# Design review: a minibinder for a lichenan-specific phosphotransferase IIA component

The starting design was a 63-residue minibinder that laid two helices against the lichenan-specific phosphotransferase enzyme IIA component of Holdemania filiformis.

Target sequence: MKMNQRDQKEMLNCSLEIIMHAGNARELCMAAVKKAMSNEMDEANAKLQEARVEFTEAHQSQTKLLTENAQAVSAEKVGIIPDILMVHAQDHFNAAYIDIDFSGLIIGLYQEVNALKEEIKELKTK

Starting binder sequence: SPSGEYTRGLRILHGAWRFMMRNGLLNNPRIGRAFLAALEDPDDPDLRDAFLAAIAEVMRARQ

Predicted complex (target, then binder):
Amino acid sequence: MKMNQRDQKEMLNCSLEIIMHAGNARELCMAAVKKAMSNEMDEANAKLQEARVEFTEAHQSQTKLLTENAQAVSAEKVGIIPDILMVHAQDHFNAAYIDIDFSGLIIGLYQEVNALKEEIKELKTK
Amino acid sequence: SPSGEYTRGLRILHGAWRFMMRNGLLNNPRIGRAFLAALEDPDDPDLRDAFLAAIAEVMRARQ
């Protein structure tokens, strides 16, 4: 079973797009958490939103790939024959999803921690 | 609907697709048809269950 060269190139391009957008999302998540750690909460939330936009690009590329494969295979055409790069793209995709999900929770936690630190500071300065 | 949202149903289907890739299931027409149906409404548990059942039937046939 063999993919034609046009489909192989399209799979390569989709894999690279997924890696790029998922990687960008993960970097933005880390930057967002660091802003929350420094009580820069507006910027933290803005960076997390940028990460969600990047992840939207990644998941839309992956959804297109999944749909095209299902359509081809449903019509009994040759679908995707995965390679190592595609496997790697899936790892980046899943990691970006996890990073976004937990970064939101961590930022919410720092909002509470930062508020408590201000209350304690106010109590101690008088 | 033209959604940018990564819903719970879509996440489950993306996870199942990774399983299909790792287990050589991406080129099975029966699984592909069930998957395409589930992709039309990712939050429909009946379509998702039918898709997962197709995977299970193919996996059992491999033993």

All structures and changes in binding described here came from computation, not experiment.

Near the binder's N-terminus, Tyr6 lay against target Phe55, His59, Phe93 and Tyr97. Along the first helix, Arg11, His14, Trp17, Arg18 and Met21 faced the target's helices. The following loop, carrying Leu26 and Asn27, met the target loop around Gly79 and Ile80. The second helix placed Pro29, Arg33, Phe35, Leu36 and Leu39 along the target stretch from Leu66 to Glu76.

Each design was made from the current lead, the best so far, and compared with it.

## 1. Trp17 to Tyr

My read on Trp17 to Tyr was a probable loss in predicted affinity. On the binder's first helix, tryptophan had spanned target Leu65, Leu66, Ile80, Met86 and Gln90. Tyrosine kept only Leu66 of these, turning toward target Asn69 and Ala70 and hydrogen bonding with both. The new bonds apparently could not replace the larger ring's nonpolar coverage. The starting design remained the lead.

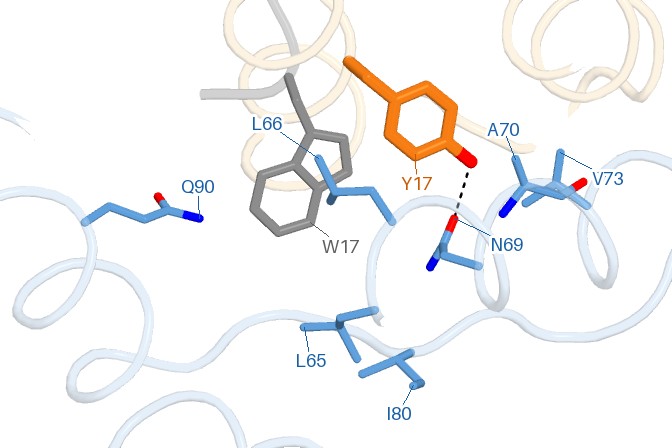
Trp17 to Tyr near target Leu66, Asn69 and Ala70, with the old side chain in gray, the new one in orange and target residues in blue. Only one of the repeated predictions is pictured each time, with dashes for its possible hydrogen bonds; a bond that most other predictions lack is treated as absent in the text.

## 2. His14 to Asn

For His14 to Asn, predicted affinity was about level with the current lead. Midway along the binder's first helix, histidine had hydrogen bonded to target Gln62 and Thr63 and touched Leu66. The smaller asparagine kept the Gln62 bond and gave up the others for contact with target Phe93. The exchange looked roughly even and was not carried forward.

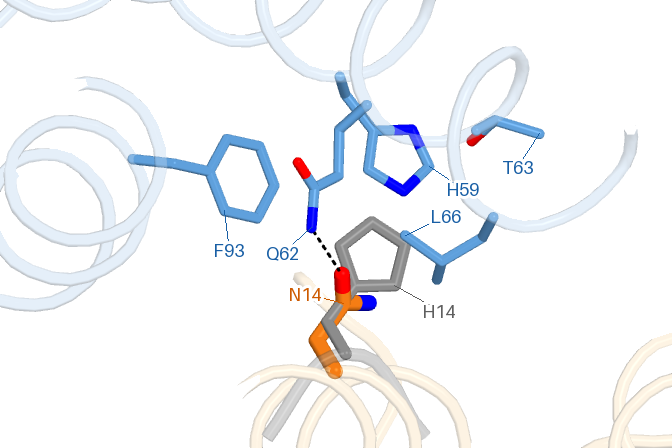
His14 to Asn among target Gln62, Thr63, Leu66 and Phe93.

## 3. Asn27 to Lys

With Asn27 to Lys, the design was predicted to fall far short of the current lead. In the binder's loop, asparagine had rested against target Met1 and hydrogen bonded to the backbone of Gly79 and Ile80. An amide can both donate and accept such bonds, whereas charged lysine only donates. That may explain the drop, but lysine could not be placed reliably, so its contacts were unknown. The swap was dropped.

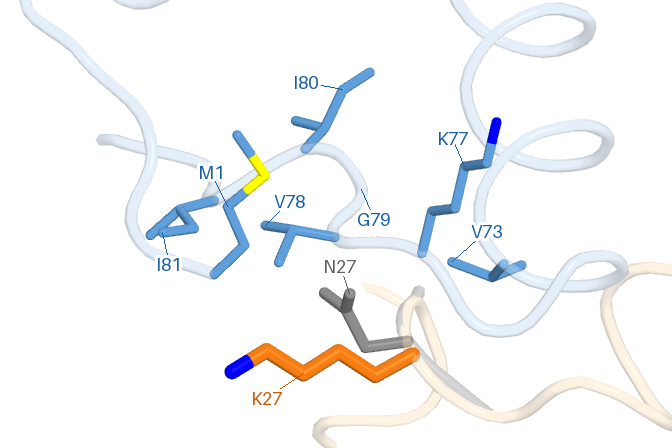
Asn27 to Lys beside target Met1, Gly79 and Ile80.

## 4. Leu10 to Asp and Asn27 to Gln

Given Leu10 to Asp and Asn27 to Gln, binding was expected to improve. Binder position 10, on the first helix, only grazed target His59 before and after. Glutamine preserved the loop's amide, its contact with target Met1 and its bonds to the Gly79 and Ile80 backbone. Elsewhere, binder Trp17 gained a hydrogen bond to target Gln90, while binder His14 lost its bond to target Thr63. Neither swap was tried alone, so the credit could not be divided. This design became the current lead.

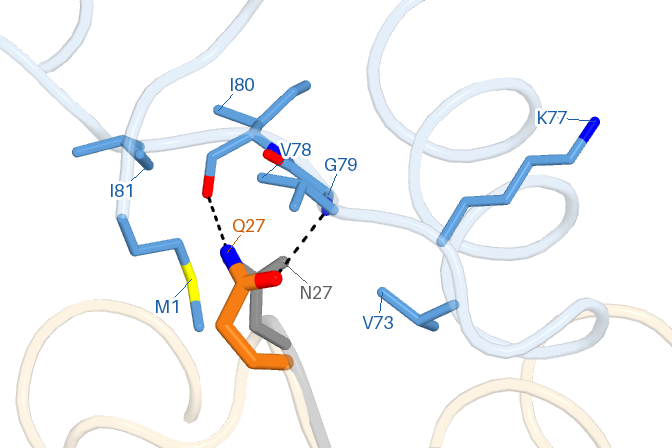
Asn27 to Gln beside target Met1, Gly79 and Ile80.

## 5. Arg18 to Met

The Arg18 to Met variant was modelled as an improved binder. In the current lead, this first-helix arginine only brushed target Asp91 and Asn94. Methionine settled against target Gln90. A flexible, uncharged side chain that made real contact probably suited the spot better than a charge with no firm partner. The swap was carried forward in a new lead.

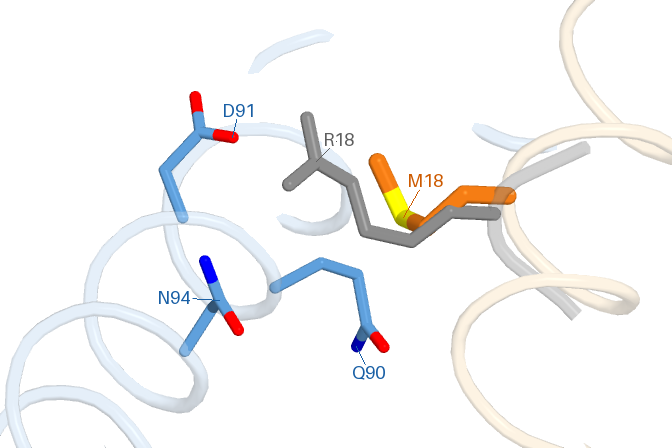
Arg18 to Met near target Gln90, Asp91 and Asn94.

## 6. Trp17 to Tyr

With Trp17 to Tyr made on the updated lead, predicted recognition of the target was poorer. Tryptophan had contacted target Leu66, Asn69, Ile80 and Met86 and hydrogen bonded to Gln90. Tyrosine reached only Leu66, and binder Leu26 lost its backbone bond to target Asn69. The smaller ring seemed to leave the site underfilled, and tryptophan stayed.

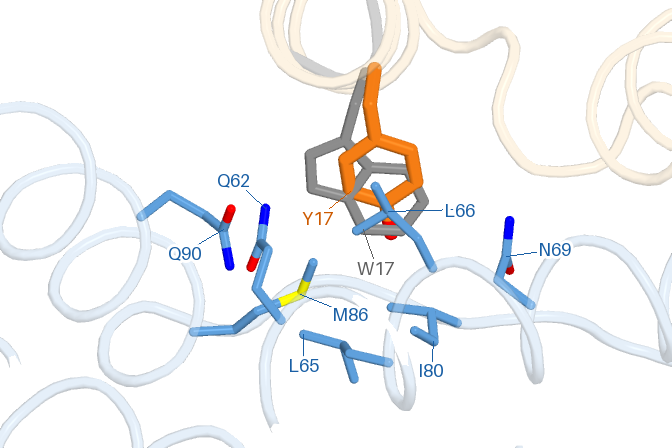
Trp17 to Tyr among target Leu66, Asn69, Ile80, Met86 and Gln90.

## 7. Trp17 to Tyr and Phe35 to Leu

My read on Trp17 to Tyr with Phe35 to Leu was probably no real difference in predicted affinity. On the binder's second helix, leucine kept phenylalanine's contact with target Ala70 but released Leu66. Tyrosine now reached target Asn69 and Met86 as well as Leu66. Since tyrosine alone had fared worse, leucine appeared to compensate, perhaps by giving the ring room to settle. Neither swap was kept.

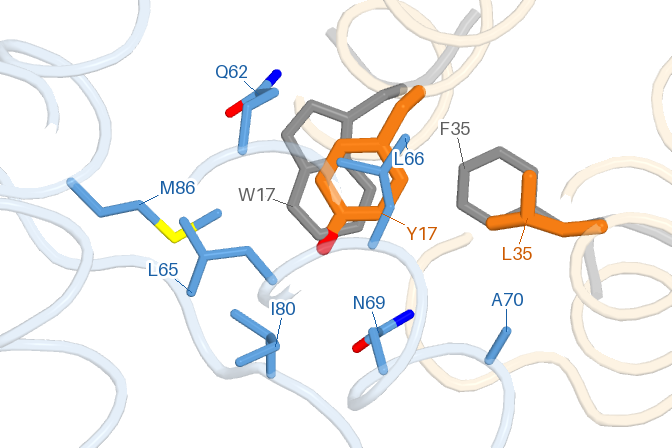
Trp17 to Tyr and Phe35 to Leu around target Leu66, Asn69, Ala70 and Met86.

## 8. Tyr6 to Gln

For Tyr6 to Gln, predicted affinity declined from the current lead. In the binder's N-terminal loop, glutamine still met target Phe55, His59 and Tyr97 but lost Phe93. The hydrogen bonds from binder Gly4 to target His59 and binder Arg11 to target Tyr97 also went. Binder Asp10 bonded to both target residues instead, and Arg11 formed a salt bridge with target Asp101. These polar gains apparently did not repay the lost aromatic packing, so tyrosine stayed.

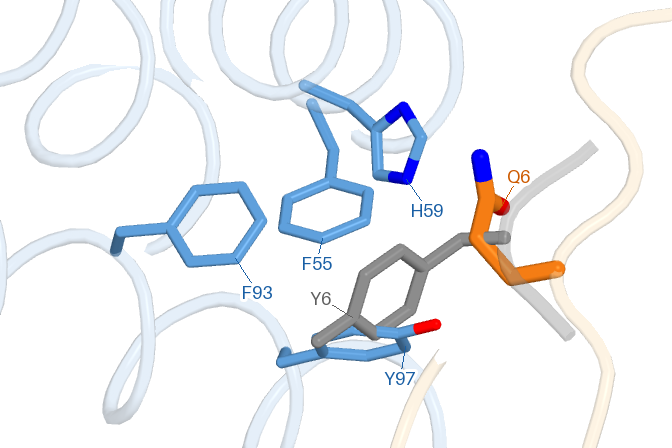
Tyr6 to Gln against target Phe55, His59, Phe93 and Tyr97.

## 9. Tyr6 to Leu and Asp10 to Tyr

With Tyr6 to Leu and Asp10 to Tyr, the design was predicted to underperform the current lead. Leucine retained all of tyrosine's target partners. The new binder Tyr10 reached much further than aspartate, lying against target His59, Leu66 and Phe93 and hydrogen bonding to Thr63. Binder Gly4 shifted its backbone bond from target His59 to Thr56. The richer contacts did not explain the decline, and neither swap could be singled out. Both were dropped.

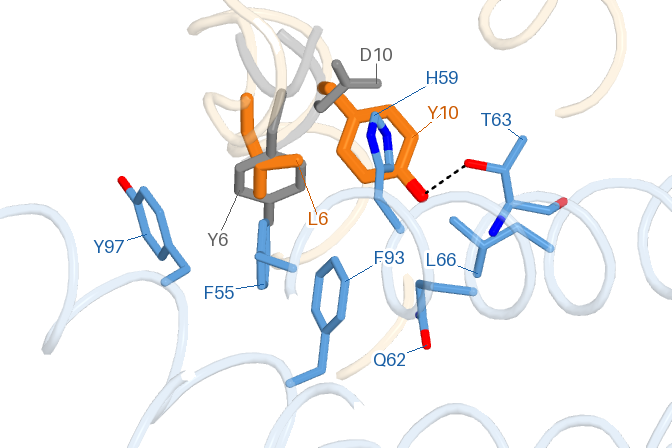
Tyr6 to Leu and Asp10 to Tyr near target Phe55, His59, Thr63 and Phe93.

## 10. Pro29 to Ile and Leu39 to Ile

Given Pro29 to Ile and Leu39 to Ile, binding was expected to diminish. Early in the binder's second helix, Ile29 kept proline's contact with target Glu76 and added Val73. Further along, Ile39 lost leucine's hold on target Leu66 and only skimmed Thr63 and Thr67. Binder His14 also lost its bond to target Gln62. Either loss could have mattered, but this design could not separate the swaps. The current lead stood.

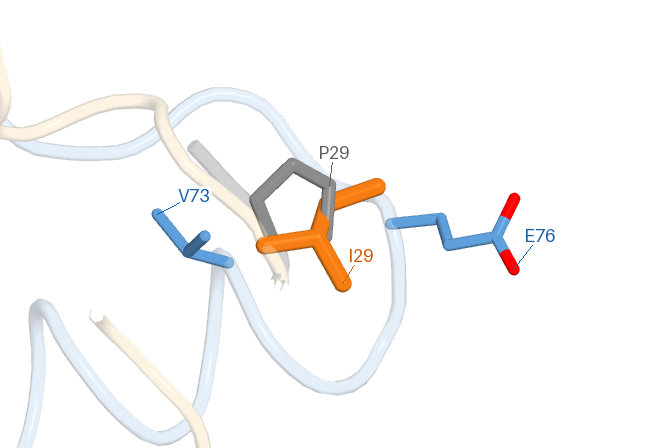
Pro29 to Ile beside target Val73 and Glu76.

## 11. Leu39 to Ile

The variant with Leu39 to Ile alone was modelled as a weaker binder. Isoleucine again gave up target Leu66 and hardly reached Thr67. It is as nonpolar as leucine but branches closer to the backbone, so shape was the likely problem. This swap could have accounted for the previous decline, leaving the effect of Ile29 unresolved. Leucine stayed.

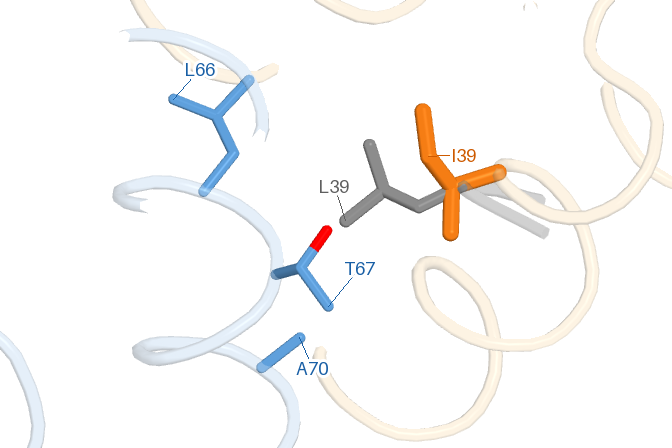
Leu39 to Ile near target Leu66, Thr67 and Ala70.

## 12. Met21 to His

In the Met21 to His variant, predicted recognition of the target was poorer. Late in the binder's first helix, methionine had nestled against target Pro82 and Met86. Histidine kept only Pro82, and the backbone bond from binder Leu26 to target Asn69 disappeared. A rigid, polar ring probably fitted this nonpolar patch less well than a pliable chain. The swap was dropped.

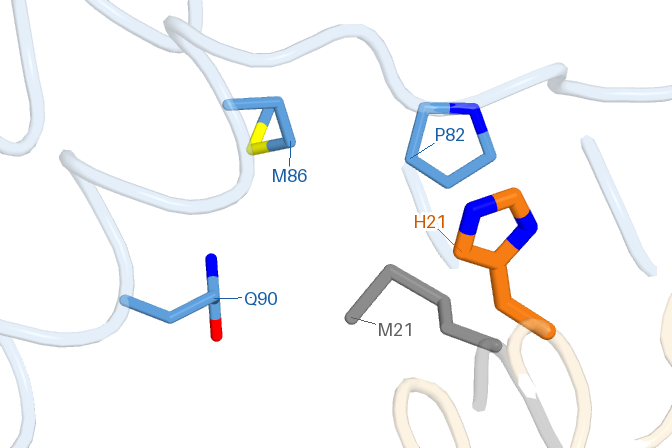
Met21 to His near target Pro82, Met86 and Gln90.

## 13. Tyr6 to His

My read on Tyr6 to His was a probable loss in predicted affinity. Like glutamine, histidine kept target Phe55, His59 and Tyr97 but missed Phe93. The same rearrangement of binder Asp10 and Arg11 followed, and binder His14 lost its bond to target Gln62. A ring alone seemed insufficient without tyrosine's size and nonpolar surface. The current lead was unchanged.

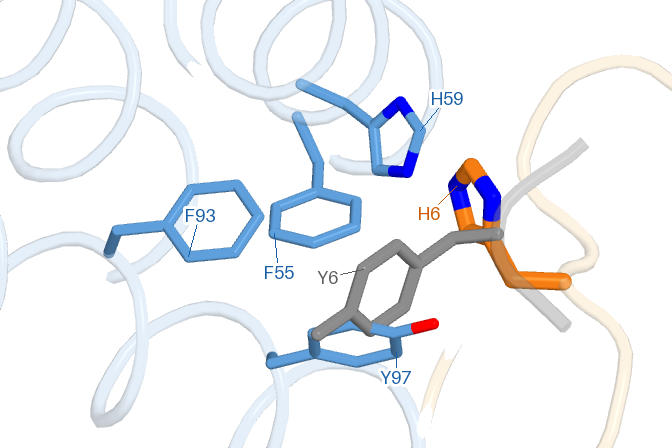
Tyr6 to His against target Phe55, His59, Phe93 and Tyr97.

## 14. Arg33 to Lys

For Arg33 to Lys, predicted affinity showed no real departure from the current lead. Both long, positively charged side chains lay against target Ser74 from the binder's second helix, and no other contact changed. Arginine's particular head group appeared unnecessary here, but the swap offered no gain and was not kept.

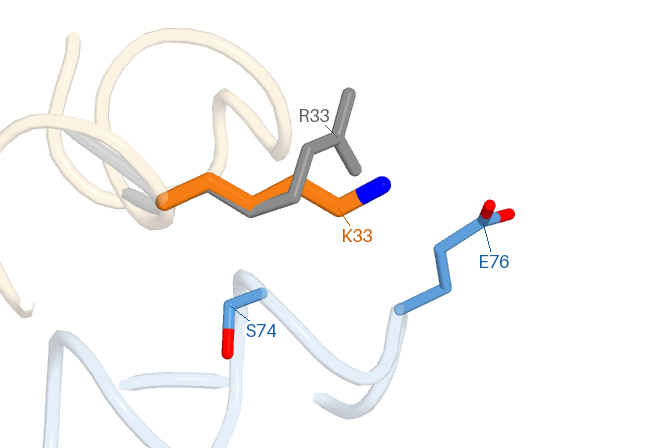
Arg33 to Lys near target Ser74 and Glu76.

## 15. Leu39 to Phe

With Leu39 to Phe, the design was predicted to underperform the current lead by a wide margin. The ring left target Leu66 and lay against Thr63 instead, and small gains elsewhere did not rescue it. Both replacements at binder position 39 had now lost Leu66, suggesting that leucine's shape mattered more than added nonpolar bulk. Leucine stayed.

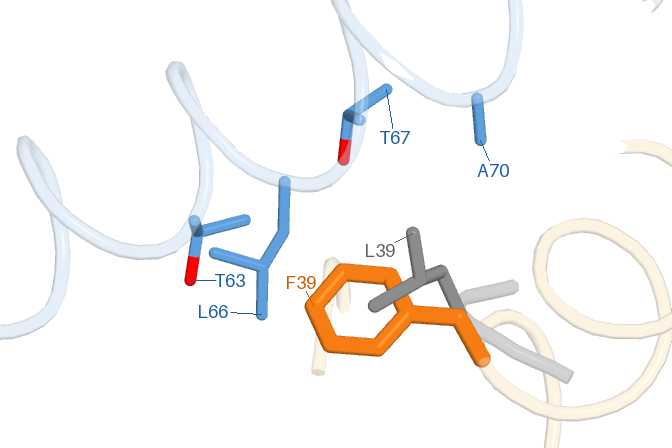
Leu39 to Phe near target Thr63, Leu66 and Thr67.

## 16. Asp10 to Met and Arg11 to Trp

Given Asp10 to Met and Arg11 to Trp, binding was expected to be greatly diminished. Methionine remained peripheral, just brushing target Thr63. Tryptophan lay against target Phe55, Phe93 and Tyr97 but lacked arginine's hydrogen bond to Tyr97. Binder Tyr6 lost contact with that same residue, and binder Gly4 lost its bond to target His59. The large ring may have crowded a patch that Tyr6 already served, although neither swap was tested alone. Both were dropped.

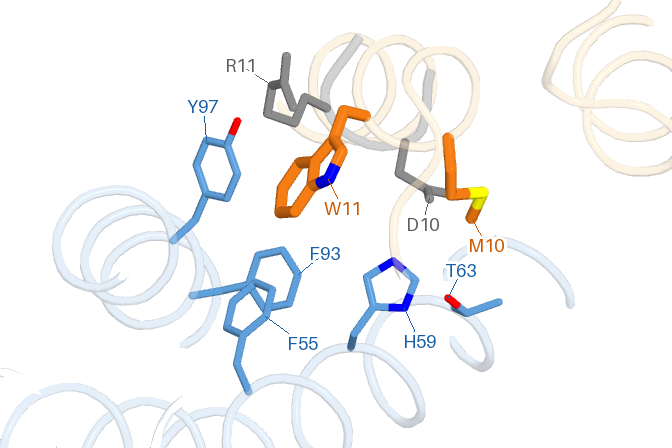
Asp10 to Met and Arg11 to Trp near target Phe55, Thr63, Phe93 and Tyr97.

## 17. His14 to Asn

The His14 to Asn variant, made on the current lead, was modelled as an improved binder. Histidine's only remaining contact had been its hydrogen bond to target Gln62. Asparagine kept that bond, added one to target Asn94 and touched Phe93, while binder Met21 gained contact with target Gln90. The swap had been about neutral in design 2, where histidine had more to lose and no Asn94 bond formed. The intervening swaps probably changed its value. It was carried forward.

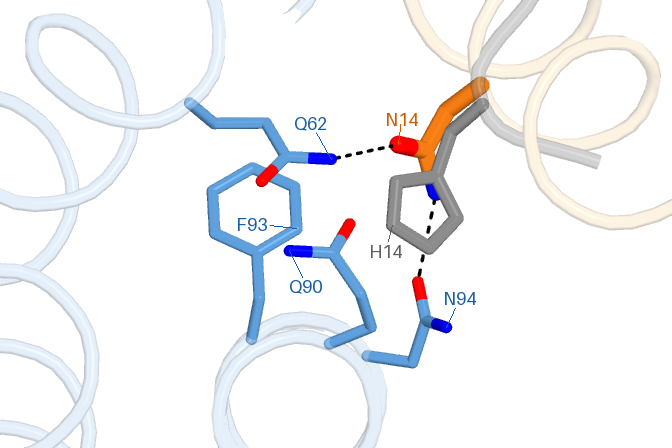
His14 to Asn among target Gln62, Phe93 and Asn94.

## The final design and what the target wants

Design 17 was the best overall, carrying Leu10 to Asp, His14 to Asn, Arg18 to Met and Asn27 to Gln. It was predicted to bind far better than the starting design, with a confidently modelled interface.

Final binder sequence: SPSGEYTRGDRILNGAWMFMMRNGLLQNPRIGRAFLAALEDPDDPDLRDAFLAAIAEVMRARQ

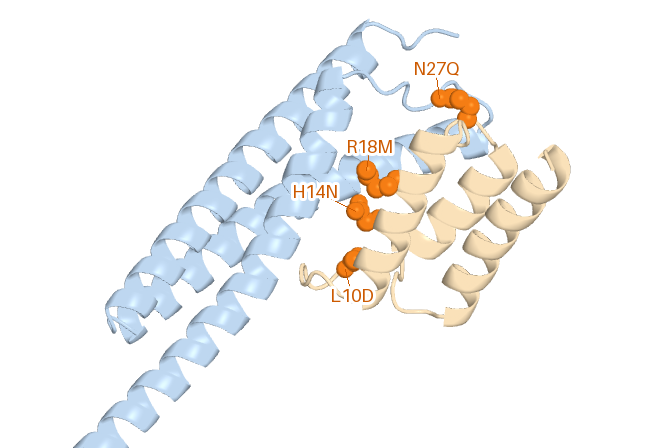
The final complex, with the target in pale blue, the binder in pale orange and side chains that differ from the start as orange spheres.

The predictions favored well-fitted nonpolar contacts along the target's helices. That meant binder Tyr6 on the aromatic patch including target Phe93, binder Trp17 between target Leu66 and Gln90, and binder Leu39 on target Leu66. Flexible methionines suited binder positions 18 and 21, over target Gln90, Pro82 and Met86.

They also favored neutral amides where hydrogen-bond partners were available: binder Asn14 bridging target Gln62 and Asn94, and Asn or Gln at binder position 27 against the target's Gly79 and Ile80 backbone. Binder Arg11 kept its bond to target Tyr97 in the final design, while position 33 accepted Arg or Lys. The separate value of binder Asp10 remained unknown.

The predictions argued most strongly against lysine at binder position 27, phenylalanine at 39 and the Met10 and Trp11 pair. They also disfavored smaller polar residues at 6, histidine at 21, isoleucine at 39 and tyrosine at 17 unless Leu35 accompanied it. Extra contacts alone were a poor guide, and a neutral swap could be worth revisiting once other positions had changed.